Designing a minibinder against nascent polypeptide-associated complex protein

The starting design is an 86-residue minibinder that lays its third helix, with the loop before it, across a methionine-rich surface of nascent polypeptide-associated complex protein. All structures and binding outcomes described here are computed predictions, not measurements.

Target: MRSMPGMDPKKVQQMMKQLNMNIEEIPAERVIIETKTKKLVIQNPEVMVTKMMGKDVYQVTGSVSEQFATSEDDIRLVMEQTGKDRETVAKKLEELSNDLARAIIELKEEEKRK

Starting binder: SEEERREFYELLADYFRENMPPDFEIEPDDDGNLYLRFRDKDGEEVEISFDDYYRQAERAYPELTIEEKAVAAFPIIEFKVRRKRA

Backbone model:
């Protein structure tokens, strides 16, 4: 049996009112989900919020890019390649968004200038 | 349950077949999940998984009946379809 006679559009609207349901689109340019280890970035997302029964449920759709926090392994690698201390390396990696190759090059260039 | 999940899918499928313009397809995958497929205004294929909405409703509103969960999903999916076609 495929027919659902009780699910016409008017009944659906009545049930939405009984559930106190509201749907909104949020015209976001970007969504950022920030964790201790990384940021998940979604550019030009589709964002909808459903408000029902005192709860807000967000649905985010789009392509996710990841930006990782500086890892201990990366810090150790750059320290090994450049001879710099941990604090110097961690600061440089943070400045360069964890671009290891560029961090090594720039730290080596700083030593040459000196 | 599996039977509740399929009942949810059939409620959605029946609603969209009866209330939306017929330029979409509702097809199962090999695991029995139903997908709504259509083309947006740019001609790109859009695919909407009914299972995503079943799982969302179970997590967010476990106290609702399957009919109520389907009613909560109808307008969300319909809004996405209409927006993509506009």
């Amino acid at each position: 049996m495929r027919s659902m006679p009780g699910m016409d559009p008017k009944k659906v609207q009545q049930m939405m009112k009984q559930l106190n349901m509201n749907i909104e689109e949020i015209p976001a340019e970007r969504v950022i989900i920030e964790t201790k280890t990384k940021k998940l970035v979604i550019q030009n997302p589709e964002v909808m919020v459903t408000k029902m029964m005192g709860k807000d449920v967000y649905q985010v759709t789009g392509s996710v890019s990841e930006q990782f926090a500086t890892s201990e392994d990366d810090i150790r690698l750059v320290m090994e390649q450049t001879g710099k201390d941990r604090e110097t390396v961690a600061k440089k990696l943070e400045e360069l968004s964890n671009d290891l190759a560029r961090a090594i090059i720039e730290l080596k260039e700083e030593e040459k200038r000196k | 349950s599996e039977e509740e999940r399929r009942e949810f899918y059939e409620l959605l499928a029946d609603y969209f077949r009866e209330n939306m313009p017929p330029d979409f397809e509702i097809e199962p995958d090999d695991d029995g999940n139903l997908y709504l497929r259509f083309r947006d205004k740019d001609g790109e294929e859009v695919e909407i998984s009914f299972d995503d909405y079943y799982r969302q409703a179970e997590r967010a509103y476990p106290e609702l009946t399957i009919e109520e969960k389907a009613v909560a999903a109808f307008p969300i999916i319909e809004f996405k379809v209409r927006r993509k076609r506009a």

Along that helix, binder Val71, Ala72, Phe74, Pro75 and Ile76 cover target Met7, Val12, Met15, Met16, Met21, Ile23, Thr50 and Met52. Salt bridges flank this patch, joining binder Glu67 to target Lys11 and binder Arg83 to target Glu25. Each round mutates the running best, initially this design.

Round 1. Swapping in p.Asp14Glu, p.Ala72Gly, p.Phe74Tyr and p.Ile76Val is predicted to leave a weaker binder, so they are dropped. The variant has no reliable pose. Trimming binder Ala72 and Ile76 may cost packing against target Met21, Met52 and Ile23, and glycine tends to loosen helices.

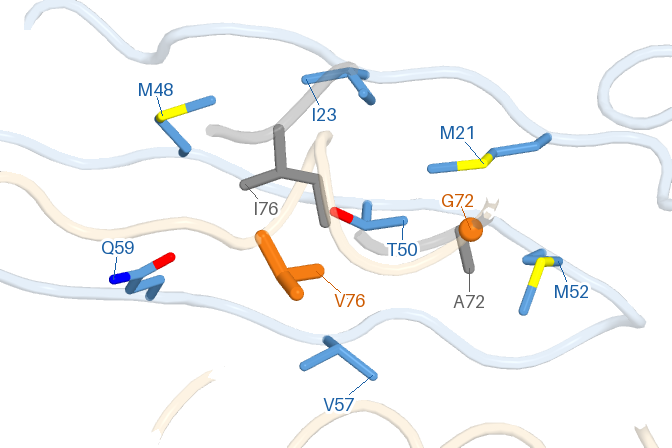
Mutations p.Ile76Val and p.Ala72Gly are laid onto the earlier pose, with old side chains gray, new ones orange and target residues, including Met21, Ile23 and Met52, blue. These views use one predicted model apiece and draw its polar contacts as dashes; a bond that most other predictions lack is treated as absent in the text.

Round 2. Judged against the running best, p.Arg17Gln, p.Tyr61Arg, p.Glu67Arg and p.Lys80His confer diminished predicted binding and are discarded. Placement is uncertain, but binder Arg61 removes a ring from target Met52, Lys55 and Val57, and Arg67 could repel target Lys11.

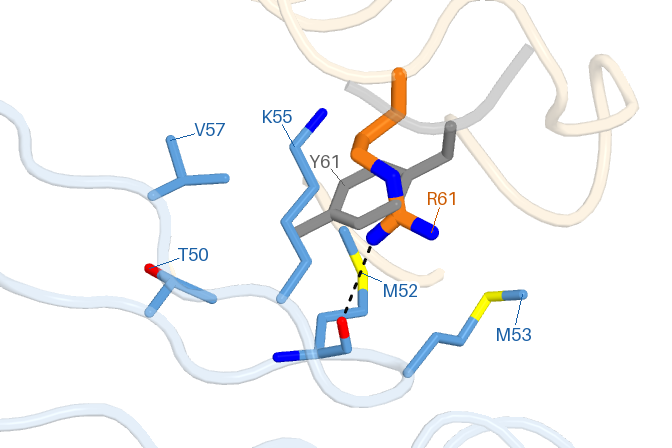
Mutation p.Tyr61Arg is shown with target Met52, Lys55 and Val57.

Round 3. The computed binding call for p.Asn19Ser and p.Phe79Ile is essentially no change, and the running best stands. Binder Ser19 still meets target Pro9, while Ile79 keeps target Met48 but leaves Glu25, suggesting that the ring is dispensable.

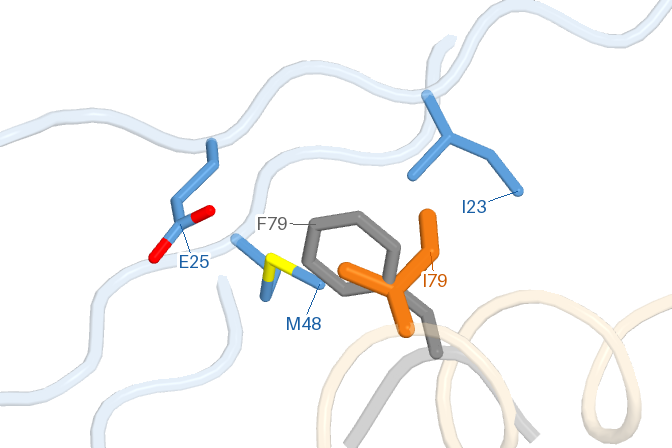
Mutation p.Phe79Ile is shown with target Ile23, Glu25 and Met48.

Round 4. Assuming the binder acquires p.Leu11Pro and p.Leu64Glu, the complex is expected to be less stable, so neither is kept. No dependable pose emerges. Proline may disrupt the binder's first helix, and glutamate seems a poor substitute for leucine against target Met53.

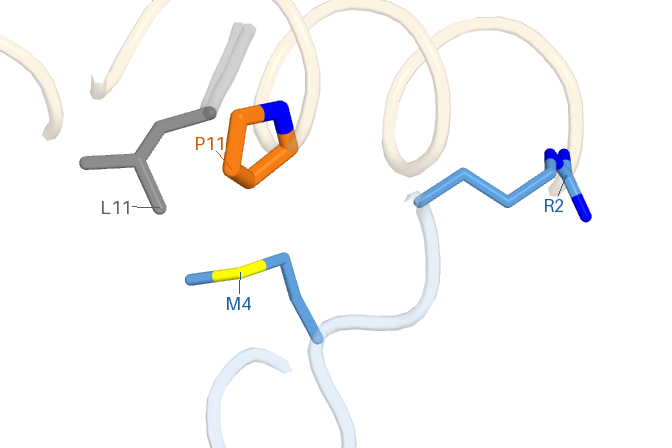
Mutation p.Leu11Pro is laid onto the earlier pose, with target Arg2 and Met4.

Round 5. The variant with p.Tyr53Leu, p.Ala60Glu, p.Leu64Asp and p.Glu67Met is one to drop, predicted to bind worse. Its position on the target is unresolved. Binder Asp64 puts charge where leucine lay against target Met53, and Met67 cannot form a salt bridge with target Lys11; either could contribute.

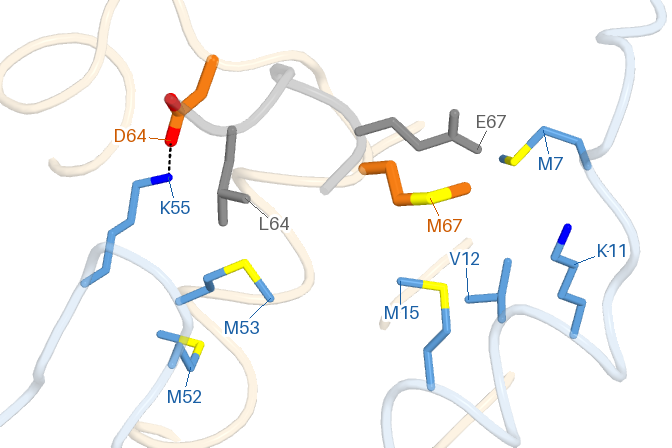
Mutations p.Glu67Met and p.Leu64Asp appear with target Met7, Lys11, Met15 and Met53.

Round 6. Introducing p.Ala60Gln and p.Arg83Asn keeps predicted affinity about level, and neither is adopted. Binder Gln60 preserves the backbone hydrogen bond to target Lys55 and adds contact with Val57. Binder Asn83 gives up the salt bridge to target Glu25, a loss that seems minor or offset.

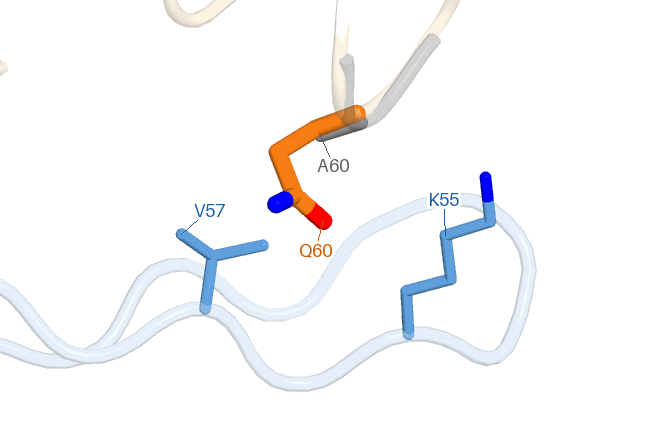
Mutation p.Ala60Gln appears with target Lys55 and Val57.

Round 7. Swapping in p.Glu18Met, p.Asn19Ala, p.Asn33Asp and p.Glu78Ser is predicted to leave a comparable binder, so the running best holds. Binder Met18 reaches target Met7 as binder Glu67 and Phe74 leave it, perhaps an even trade. Contact with target Pro9 and the Lys11 salt bridge also disappear.

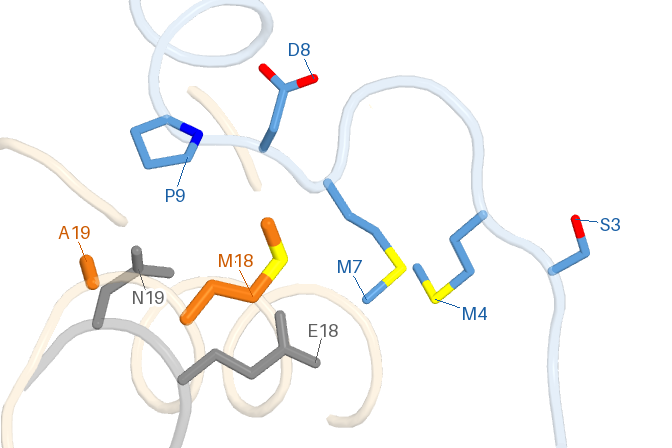
Mutations p.Glu18Met and p.Asn19Ala appear with target Met7 and Pro9.

Round 8. Judged against the running best, p.Tyr61Phe and p.Arg83Ala confer no clear change in modelled binding and are set aside. Binder Phe61 retains target Met52, Lys55 and Val57, so the hydroxyl appears unnecessary. Binder Ala83 exchanges the bridge to target Glu25 for contact with Glu46.

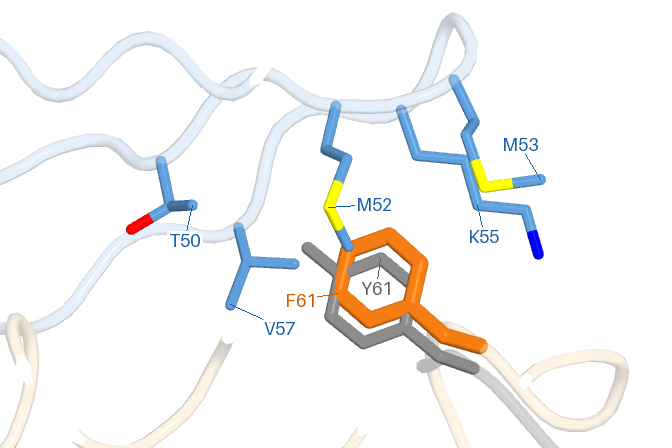
Mutation p.Tyr61Phe is drawn with target Met52, Lys55 and Val57.

Round 9. The computed binding call for p.Arg17Lys, p.Leu64Asp, p.Phe74Asp and p.Arg83Met is a loss, and they are rejected. The variant cannot be placed with confidence. Aspartate is costly to shield from water, and plausibly suits neither target Met53 at binder position 64 nor target Met7 and Val12 at position 74.

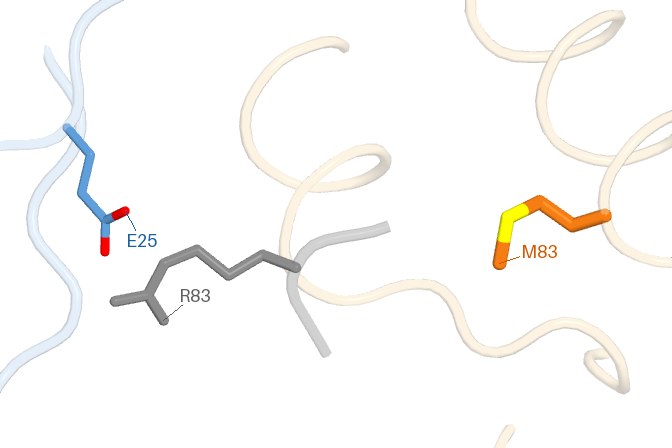
Mutation p.Arg83Met is laid onto the earlier pose, with target Glu25.

Round 10. With p.Pro21Ile and p.Tyr61Phe, the complex is expected to be about as stable as before, and nothing carries forward. Binder position 21 stays clear of the target, and Phe61 again reproduces the tyrosine's contacts.

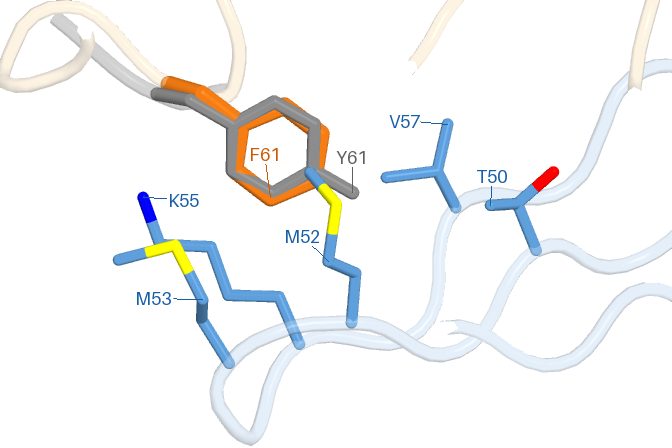
Mutation p.Tyr61Phe appears beside target Met52, Lys55 and Val57.

Round 11. The p.Lys80His and p.Lys84Tyr variant brings no clear predicted gain or loss, and is not retained. Binder His80 only grazes target Thr61, and Tyr84, like the lysine before it, finds no steady partner.

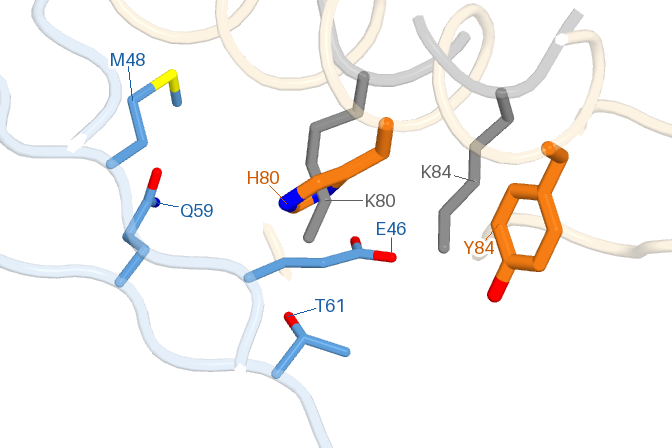
Mutations p.Lys80His and p.Lys84Tyr appear with target Glu46, Met48, Gln59 and Thr61.

Round 12. Introducing p.Asp14Ser, p.Tyr61Phe, p.Glu78Ala and p.Lys80Arg roughly maintains predicted affinity, leaving the starting design in place. Binder Arg80 merely brushes target Glu46 and Thr61, and Phe61 keeps its usual neighbours. Binder Ser14 and Ala78 make no lasting contact.

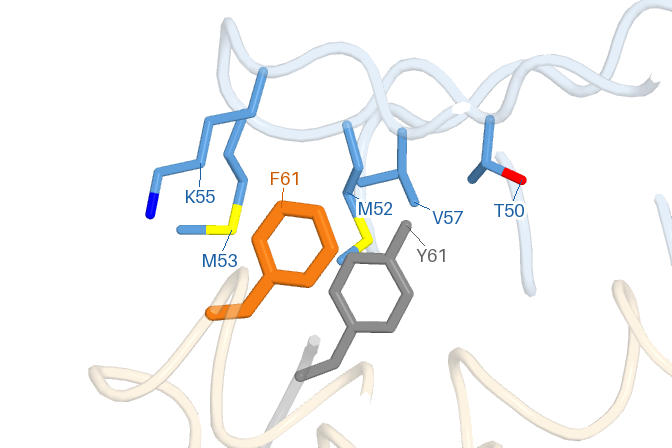
Mutation p.Tyr61Phe is shown among target Thr50, Met52, Lys55 and Val57.

Round 13. Swapping in p.Ile76Met and p.Lys80Arg is predicted to leave a stronger binder, which becomes the running best. Binder position 76 moves from target Ile23 and Thr50 to Met48 and gains a backbone hydrogen bond with Gln59. Binder Arg80 now rests on target Gln59 and Thr61. The longer, unbranched methionine may seat the helix better on the target's strands. Arginine brings no net gain in round 12, which hints at methionine or the pairing, but neither mutation is tested alone.

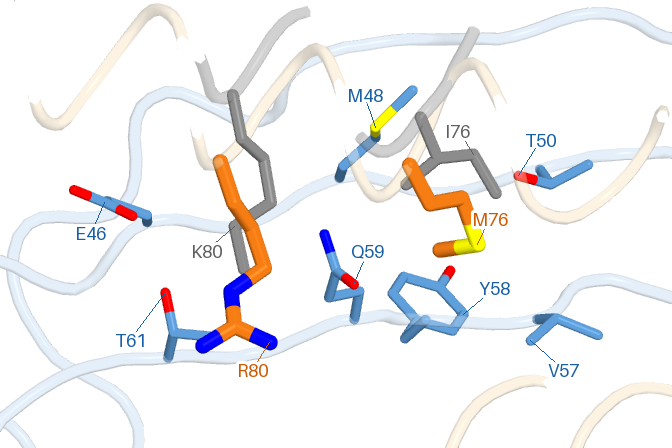
Mutations p.Ile76Met and p.Lys80Arg appear with target Met48, Thr50, Gln59 and Thr61.

Round 14. Judged against the running best, p.Glu7Arg, p.Gln56Ile, p.Tyr61Phe and p.Pro75Met confer improved predicted binding, and all carry forward. Binder Met75 lies against target Met16 and Met21, where the preceding design's proline meets Ile23. Binder position 56 shifts from target Val57 to Gln59, and Arg7 only skims target Pro5. Binder Leu64 and Val71 also pick up target Leu19. Better hydrophobic packing may outweigh the lost salt bridge to target Lys11, though the credit cannot be divided.

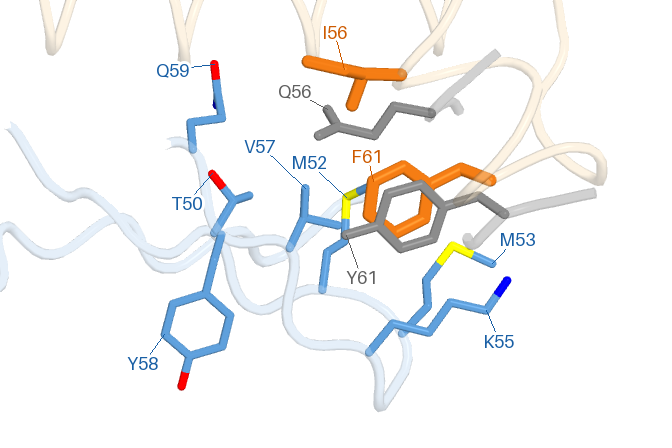
Mutations p.Tyr61Phe and p.Gln56Ile appear with target Met52, Lys55, Val57 and Gln59.

Round 15. The computed binding call for p.Ala13Gly and p.Glu63Gln is little change, so neither is taken up. Binder Gly13 is outside the interface. Binder Gln63 keeps target Met53 but loses a salt bridge to Lys55, which apparently contributes little.

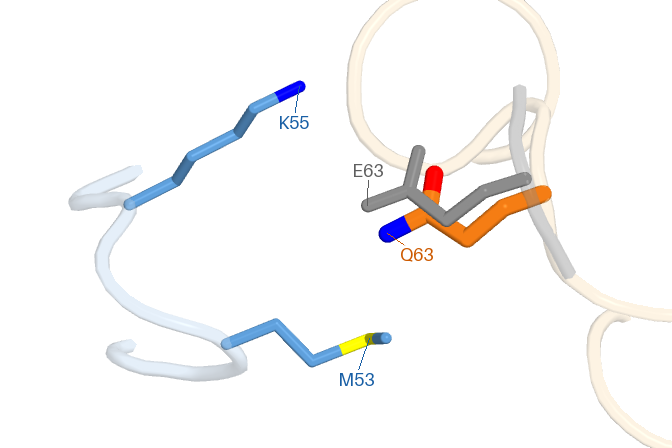
Mutation p.Glu63Gln is drawn with target Met53 and Lys55.

Round 16. Assuming the binder acquires p.Tyr53Asp and p.Glu68Gln, the complex is expected to be far less stable, and both are dropped. In the running best, binder Tyr53 both leans on and hydrogen-bonds to target Gln59. The short aspartate does neither, and binder Ile56 loses that glutamine too. Binder Gln68 keeps target Met15 and adds Leu19, so removing the tyrosine is the likelier cause.

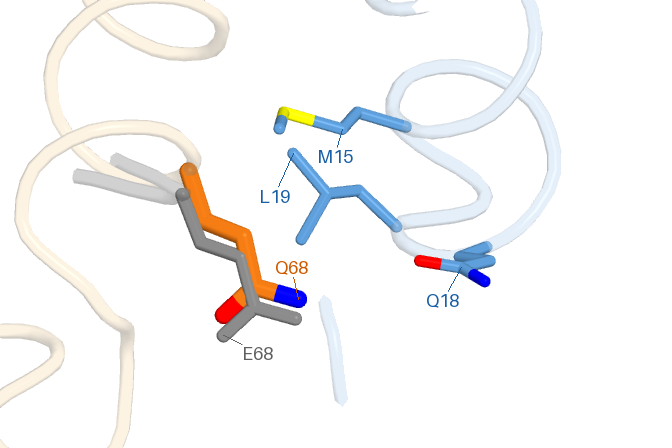
Mutation p.Glu68Gln is drawn with target Met15, Gln18 and Leu19.

Round 17. The variant with p.Asn33Gly, p.Phe61Tyr, p.Ala72Val and p.Met75Ala shows no real predicted gain or loss, and the running best stays. Binder Val72 adds target Met52, while binder Leu64 and Val71 let go of target Leu19. Binder Ala75 still touches target Met16 and Met21, suggesting that a long side chain is not essential there.

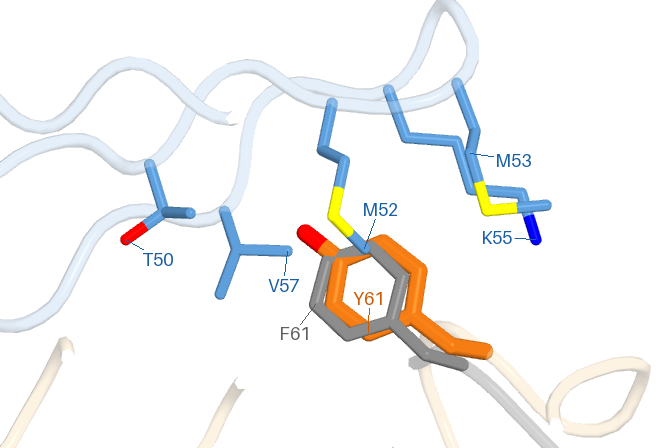
Mutation p.Phe61Tyr is shown with target Met52, Lys55 and Val57.

Round 18. Introducing p.Tyr15Trp and p.Ala72Met keeps predicted affinity much the same, so neither is retained. Binder Trp15 leaves target Val12 for Met4, Pro5 and Met7, hydrogen-bonding to the Pro5 backbone. Binder Met72 adds target Met52. The contacts do not explain why these additions bring no benefit.

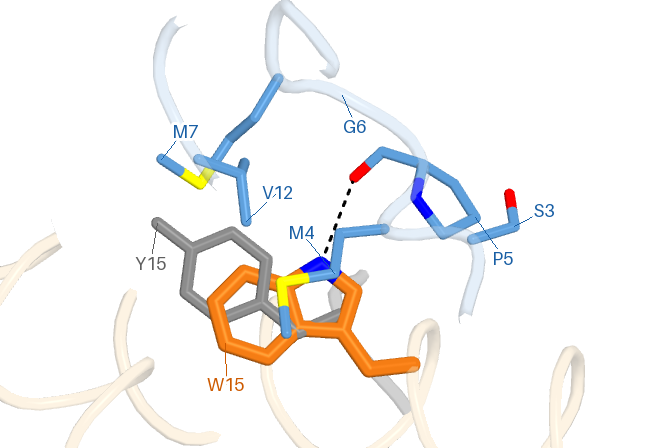
Mutation p.Tyr15Trp is shown with target Met4, Pro5, Met7 and Val12.

Round 19. Swapping in p.Tyr15Ile and p.Asp51Leu is predicted to leave a stronger binder, and both are kept. Binder Ile15 holds target Val12 and adds Met7, so a compact aliphatic side chain may fit this nonpolar spot better than a ring. Binder position 51 has no steady target contact before or after, although leucine could help by favoring the second helix. Their effects are not separated.

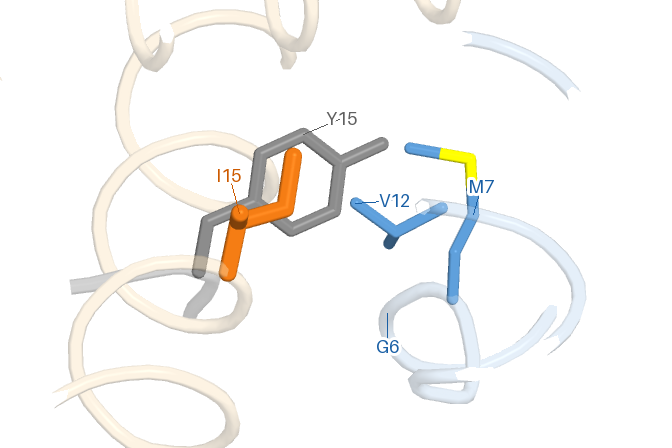
Mutation p.Tyr15Ile is shown with target Gly6, Met7 and Val12.

The round 19 design is the overall best, with a confidently modelled interface and far better predicted binding than the start. It carries p.Glu7Arg, p.Tyr15Ile, p.Asp51Leu, p.Gln56Ile, p.Tyr61Phe, p.Pro75Met, p.Ile76Met and p.Lys80Arg.

Final binder: SEEERRRFYELLADIFRENMPPDFEIEPDDDGNLYLRFRDKDGEEVEISFLDYYRIAERAFPELTIEEKAVAAFMMIEFRVRRKRA

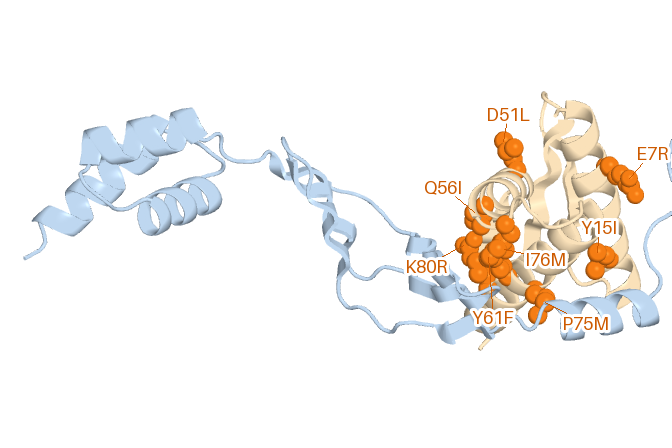
The whole final complex is shown with the target pale blue, the binder pale orange and side chains that differ from the start as orange spheres.

The predictions favor a binder that covers this target's methionines with nonpolar side chains, although grouped mutations make each preference an inference. Binder Ile15, Leu64, Val71 and Met75 cover target Met7, Val12, Met15, Met16, Leu19, Met21 and Met53, with alanine also tolerated at 75. Binder position 61 suits either phenylalanine or tyrosine against target Met52, Lys55 and Val57. On the target's strands, the predictions favor binder Tyr53 and Ile56 against target Gln59, and binder Met76 paired with Arg80 around target Met48, beside a hydrophobic residue at binder position 79. In the final model, binder Arg80 also forms a salt bridge with target Glu46.

The salt bridges from binder positions 63, 67 and 83 appear expendable. The predictions disfavor variants that put charge at binder positions 53, 61, 64 or 74, shrink 72 and 76 together, or place proline within the first helix.